Side-chain replacements in a minibinder against the turnip yellow mosaic virus capsid protein

A phenylalanine carried on a helix, with a tyrosine directly after it, is the most distinctive residue of the site considered here on the capsid protein of turnip yellow mosaic virus. Around it lie a few other helix and strand residues and several stretches of loop. The binder is a minibinder of 89 residues.

Target sequence: MEIDKELAPQDRTVTVATVLPTVPGPSPFTIKQPFQSEVLFAGTKDAEASLTIANIDSVSTLTTFYRHASLESLWVTIHPTLQAPAFPTTVGVCWVPANSPVTPTQITKTYGGQIFCIGGAINTLSPLIVKCPLEMMNPRVKDSIQYLDSPKLLISITAQPTAPPASTCIITVSGTLSMHSPLITDTST

Starting binder sequence: SDSFDYTLEELNKIADKLYNSPKISEKLFKSKKERERFIRFAKRFLRDNPEFLENFRERYKQQGMTKKNGLLLFFIQVYFVVKEMMKQQ

The predicted pose of the binder on its target:
Amino acid sequence: MEIDKELAPQDRTVTVATVLPTVPGPSPFTIKQPFQSEVLFAGTKDAEASLTIANIDSVSTLTTFYRHASLESLWVTIHPTLQAPAFPTTVGVCWVPANSPVTPTQITKTYGGQIFCIGGAINTLSPLIVKCPLEMMNPRVKDSIQYLDSPKLLISITAQPTAPPASTCIITVSGTLSMHSPLITDTST
Amino acid sequence: SDSFDYTLEELNKIADKLYNSPKISEKLFKSKKERERFIRFAKRFLRDNPEFLENFRERYKQQGMTKKNGLLLFFIQVYFVVKEMMKQQ
């Protein structure tokens, strides 16, 4: 199997009814908006992915309404499915700056890269969470200029030779966006 | 501090202005046809689902945000709900 097989992105829009503001002492000029996006259904075949967070649908859509946005928190979650116990899957993840030349094949060579084996054991039924070290990269996902070192997620999947009937894991990206400088003038007057 | 007291008629007018704004429409829609279809669905959704607006008014009251931010959050939520509805057509 070739290592450079591309994953078909699973583009699912999180309904706005499930995305609630998390601003517990609201700033009148800044909105803190949580998001969660399903970015990959995986485990039926070997796969690799490289996802610039500024460009994933939920982040891109939410930031459309503001001139400036940055991430306050960001993490990836690997959710084992009911297929995972019978079909163990190796999942590698790593947070890197978007301009990093690192590929998913180099996750174990990269600081902060982690490999998980899901399935086959009772412990693999719990979601696995890897936080992005935002202090080590540029959290700005929208500004007047394009920052080349904003967060990127590298993913590698090693599946069983015998494909399961459905995905063995779902990979989500979650976080909180801090957005300000609205693009639209007040039209209520 | 104030309530989110926009009427449905006012919100429909704001939806026309917001979703037709060049900076926003360029990002959200691939064509004028898609945008116009979306706006029709959004207006129908708001008309047919009055509980959506009532639930938002309650959240707005509890969050203490500015009216401008409230409007933007309202229409962000409309966008996600209506896009999901349109995918199921």

All structures and all changes in binding are computed predictions, and none has been checked by measurement. Each mutant is made from the best design so far, called the incumbent, and is judged against it.

(1) L18I exchanges leucine for its isomer in helix 1 of the binder. The starting design cannot be placed reliably on the target, so the leucine has no contacts to report. The predicted binding outcome, with the start as the point of comparison, is a gain. I18 rests against target F65 and I184. Isoleucine branches next to the backbone and has fewer conformations available, which may give these nonpolar partners a better-defined surface. The mutant becomes the incumbent.

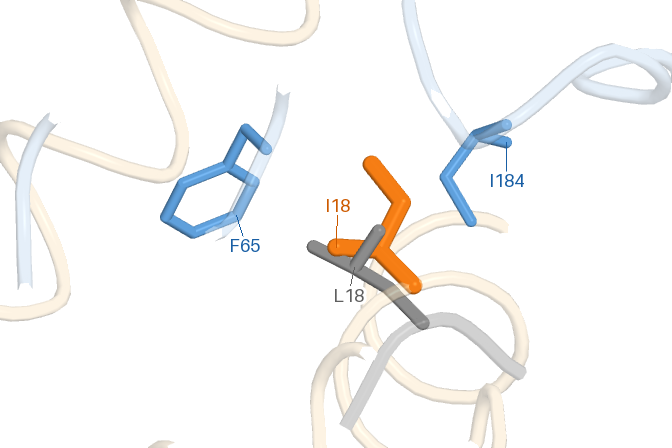
L18I is shown with target F65 and I184, the old side chain in gray, the new one in orange and the target residues in blue. Dashes in these pictures mark polar contacts in a single prediction; the discussion ignores those that don't recur across predictions.

(2) S21M replaces a binder loop serine that only grazes target I184. Predicted binding after the replacement is essentially unchanged. The methionine reaches target L183 and I184, but binder I24 loses its contact with I184, binder I14 leaves target T189, and binder K17 changes hydrogen-bond partners along the target's C-terminal tail. The new packing may simply substitute for the old, and S21 is retained.

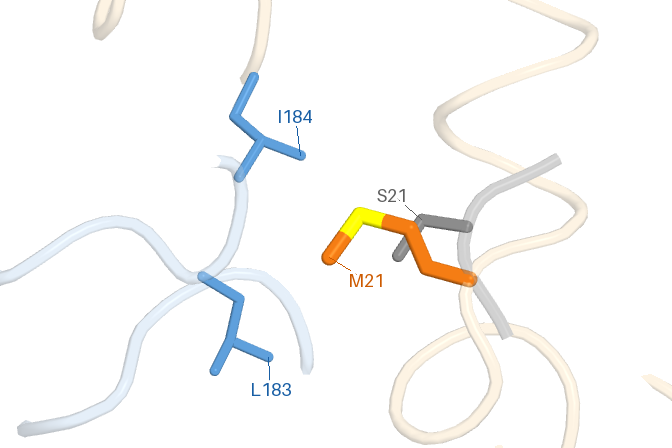
S21M is shown beside target L183 and I184.

(3) M65H alters a binder loop methionine that has no persistent contact with the target. Once it is made, the binder is expected to grip the target more loosely than the incumbent does. The mutant has no dependable binding arrangement, and the incumbent's contacts do not explain the loss. M65 stays.

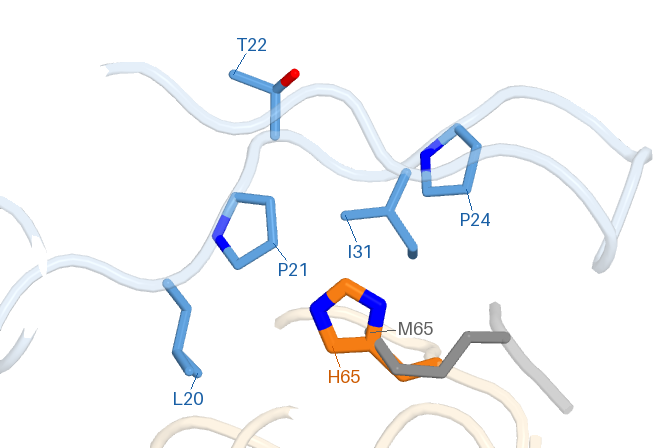
M65H is shown with target L20, P21, T22, P24 and I31.

(4) R59Q, N69E and L73N are made together. Binder R59, in helix 4, has no lasting target contact. In helix 5, N69 hydrogen-bonds to target Y66 and the backbone of target P28 and lies against target I31, while L73 meets target T22. With these replacements introduced, the predicted affinity falls, and the binder can no longer be positioned with confidence. Glutamate cannot donate a hydrogen bond to a backbone carbonyl as asparagine can, which is a plausible cause, but the effects cannot be separated. None is kept.

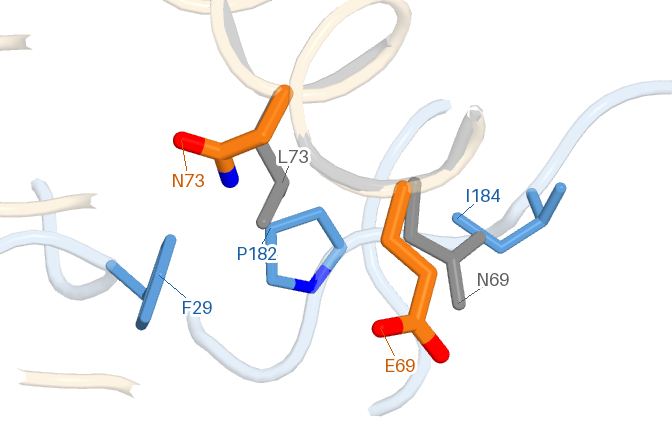
N69E and L73N are shown with target F29, P182 and I184, the old binder superimposed on the new pose.

(5) E10Q, I14F and L73Q combine changes in helices 1 and 5. Binder E10 and I14 both touch target T189, and L73 touches target T22. Relative to the incumbent, the computed outcome is a slight gain. Q10 still meets T189, and the larger F14 spreads across target T187, S188 and T189. Q73 keeps T22, adds target I31 and hydrogen-bonds to target Y66, although binder K68 loses its bond to the backbone of target T185. Either the broader packing or the new hydrogen bond could help, but no single replacement can be credited. All three are carried forward.

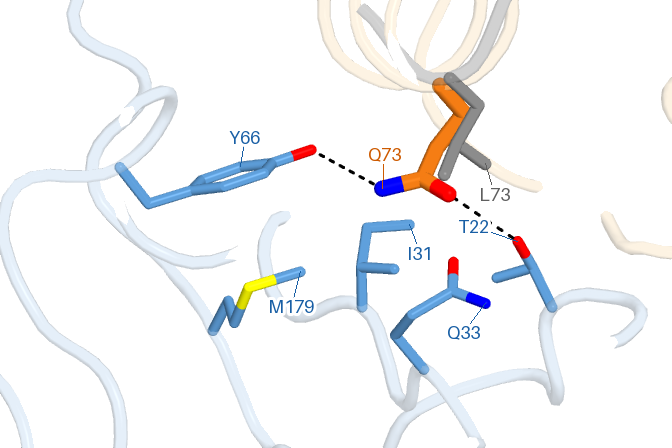
L73Q is shown among target T22, I31, Q33, Y66 and M179.

(6) Q10Y puts an aromatic ring in place of the glutamine lying against target T189. Modelled binding after this replacement is about the same. Y10 also meets T189, while binder F14 moves from the end of the target's tail to target I184, and binder F56 and R59 pick up target L20. The rearrangement suggests that packing at the tail's end is easily traded for contacts elsewhere. Q10 remains.

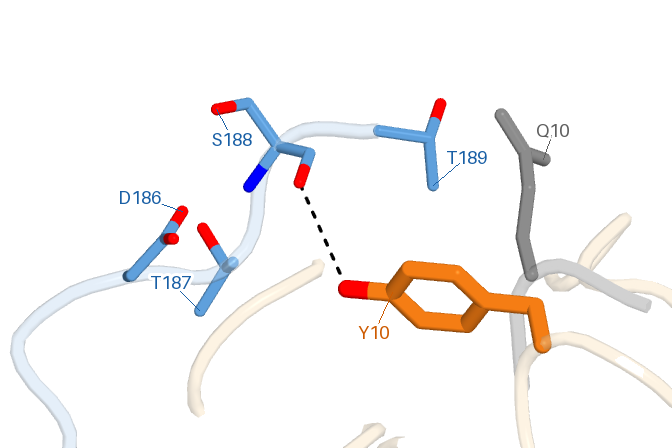
Q10Y is shown with target D186, T187, S188 and T189.

(7) Q73H replaces the glutamine that touches target T22 and I31 and hydrogen-bonds to target Y66. With histidine there, the binder is predicted to hold the target far more loosely than the incumbent does, and no reliable complex emerges. Histidine can also form hydrogen bonds, so the difficulty may be shape: a rigid ring cannot adjust to its neighbours as a flexible chain can. The mutant is set aside.

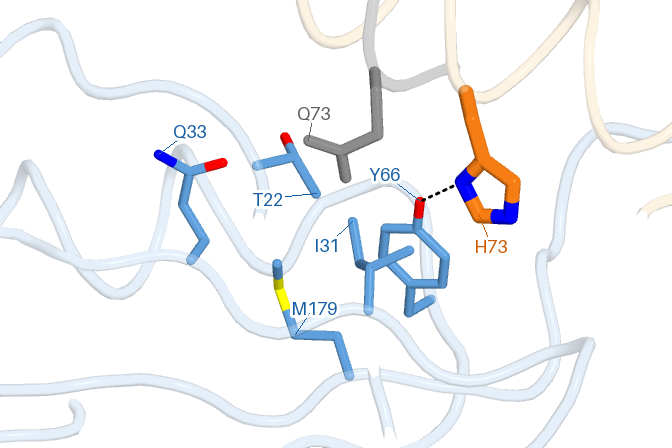
Q73H is shown with target T22, I31, Q33, Y66 and M179.

(8) Q73M exchanges the same glutamine, with its packing and its bond to target Y66, for a nonpolar chain of similar length. With it introduced, the computed affinity holds steady. M73 keeps target T22 and I31 but lacks the hydrogen bond. Binder Q77 now touches target L20 and bonds to T22, and binder Y6 reaches target T189, while binder F14 and L72 lose target S188 and Y66, respectively. The bond to Y66 thus appears replaceable, and flexibility may matter more here than polarity. The incumbent keeps Q73.

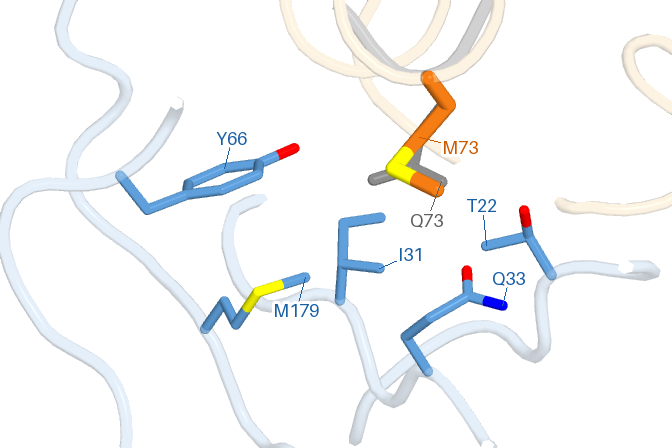
Q73M is shown amid target T22, I31, Q33, Y66 and M179.

(9) L72V shortens a helix 5 leucine that sits against target F65, Y66, P182 and I184. The predicted outcome, set against the incumbent, is a large gain. Valine keeps all of these partners. Binder L71 gains target I184 and binder R59 gains target L20, whereas binder N69 loses its bond to Y66 and F14 leaves target S188. Since the partners at position 72 are unchanged, the likely explanation is fit, with a compact, β-branched side chain letting the helix seat more comfortably. This mutant becomes the incumbent.

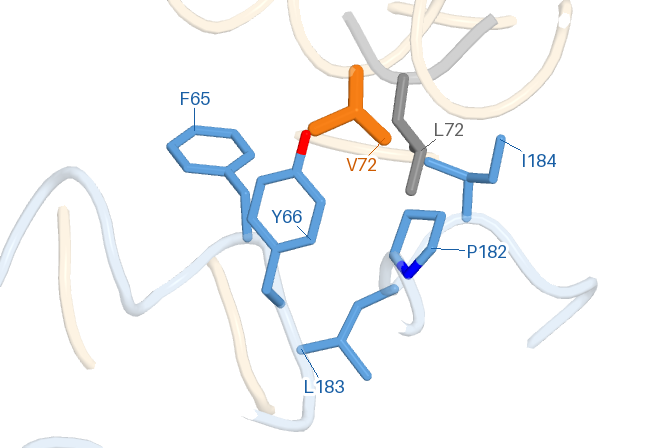
L72V is shown with target F65, Y66, P182, L183 and I184.

(10) V72T swaps a methyl group for a hydroxyl on the valine that contacts target F65, Y66, P182 and I184. Predicted binding after the swap is slightly improved. Threonine has the same neighbours. Elsewhere, binder F80 gains target V14 and binder K23 approaches the like-charged target R67, while binder I18, L28 and K68 lose target F65, T61 and P182, respectively. Threonine preserves valine's shape, which probably accounts for its fit, but it shows no hydrogen bond to the target, and the contacts leave the small advantage unexplained. T72 is carried forward.

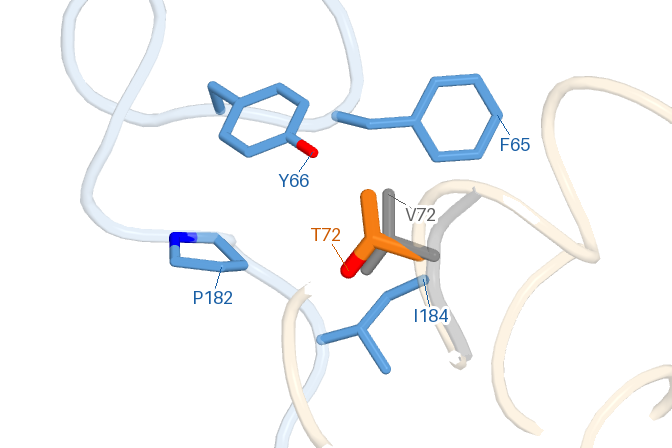
V72T is shown with target F65, Y66, P182 and I184.

(11) I18L restores the starting residue in place of an isoleucine that now touches only target I184. Once it is made, the modelled binder probably grips the target more loosely than the incumbent does. L18 contacts both target F65 and I184, and binder K17 forms a salt bridge with target D186, but binder T72 loses I184 and F80 loses target V14. Leucine may make its contacts at the expense of helix 5. Although uncertain, the result agrees with the first mutant, and I18 stays.

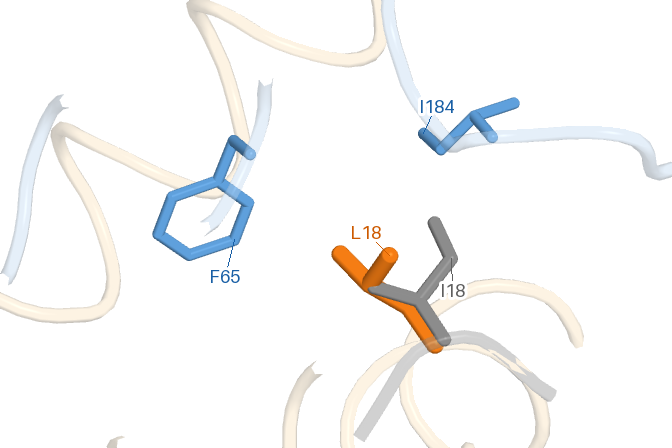
I18L is shown beside target F65 and I184.

(12) K23D, R59L and I76F are made together. Binder K23, in helix 2, lies on target L183 and near target R67, binder R59 touches target P21, and binder I76, in helix 5, meets target F65. With these introduced, the predicted affinity falls steeply, leaving no trustworthy placement of the binder. Aspartate might be expected to suit a nearby arginine, but any such benefit is outweighed. A phenyl ring crowding target F65 is one possible cause, though this mutant does not isolate it. All three are discarded.

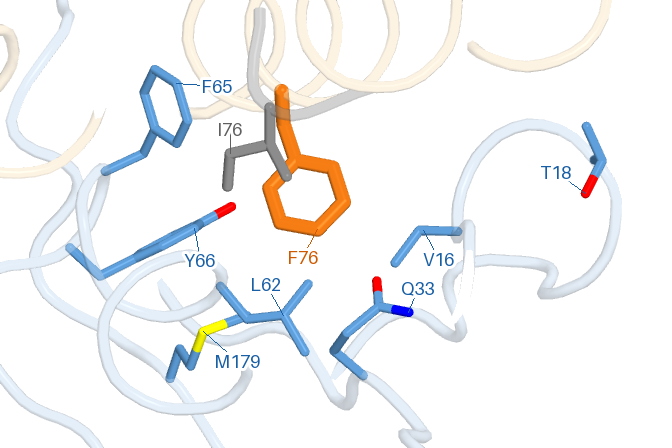
I76F is shown with target V16, T18, Q33, L62, F65, Y66 and M179.

(13) L28V shortens a helix 2 leucine that rests on target T64 and F65. Compared with the incumbent, the computed outcome is a large loss, and the binding geometry becomes uncertain. The replacement that helps at position 72 therefore harms here. Valine may be too short to reach the target helix, or its lower helical propensity may unsettle helix 2. L28 is retained.

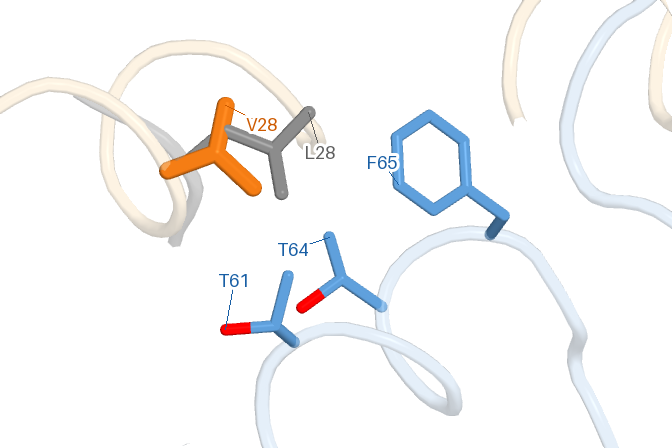
L28V is shown with target T61, T64 and F65.

(14) I76W places the bulkiest side chain where isoleucine meets target F65. Predicted binding after this replacement is greatly reduced, and no well-defined complex results. The indole ring probably needs more room than exists between helix 5 and the target. This makes crowding by I76F in mutant 12 more plausible, without proving it. I76 stays.

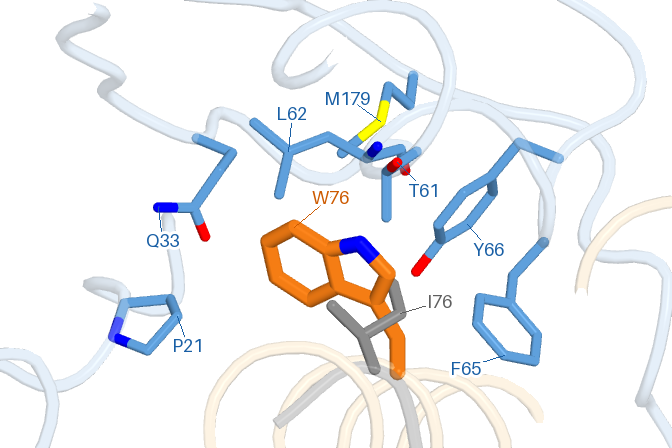
I76W is shown with target P21, Q33, T61, L62, F65, Y66 and M179.

(15) K23T removes the positive charge that lies near target R67, along with the long chain resting on target L183. The binder is then expected to grip the target about as tightly as the incumbent does. T23 only brushes target T64 and L183. Binder Y6 and K17 gain contacts with the target's tail, while binder K30 comes close to the like-charged target K5. Relief of one repulsion may be offset by another and by reduced packing. The incumbent stands.

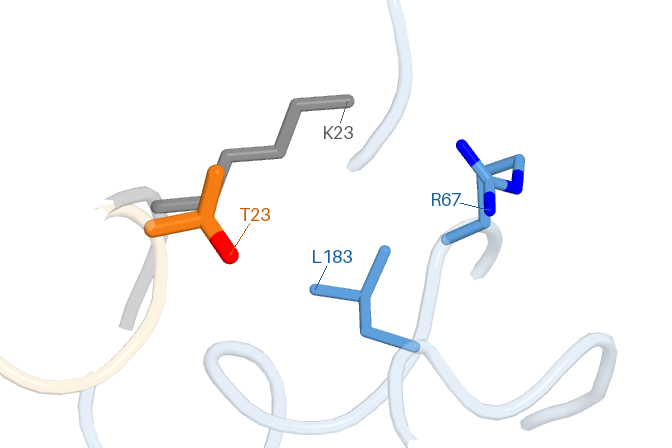
K23T is shown beside target R67 and L183.

The best design overall is mutant 10, which differs from the start by E10Q, I14F, L18I, L72T and L73Q. It is predicted to bind far better than the start, and its interface is modelled with moderate confidence.

Final binder sequence: SDSFDYTLEQLNKFADKIYNSPKISEKLFKSKKERERFIRFAKRFLRDNPEFLENFRERYKQQGMTKKNGLTQFFIQVYFVVKEMMKQQ

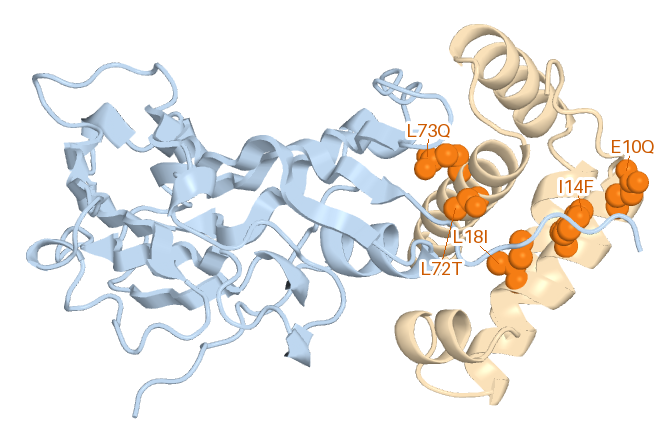
The whole final complex is shown with the target in pale blue, the binder in pale orange and the side chains that differ from the start as orange spheres.

The predictions favor a binder that covers target F65, Y66 and I184 with closely fitted side chains of modest size. Binder position 72 touches all of these and does best with a small β-branched residue, threonine slightly ahead of valine and valine far ahead of leucine. Isoleucine is preferred at position 18 against target I184 and at position 76 against target F65, while position 28 favors leucine over the shorter valine. At position 73, a flexible glutamine or methionine serves about equally well beside target I31.

Around this centre, the final model has binder N69 hydrogen-bonded to the backbone of target P28 and F29, and binder M65 against target I31. Both seem worth preserving, although N69 is changed only in combination. Binder Q63 bonds to target T22, and binder I24, Y79 and F80 lie along the target helix, but their importance is untested. The predictions argue against aromatic bulk at binder position 76, histidine at 65 or 73, and valine at 28. Single replacements at positions 10, 21 and 23 make little difference, so predicted affinity appears to depend more on the fit around target F65 than on extra contacts at the rim.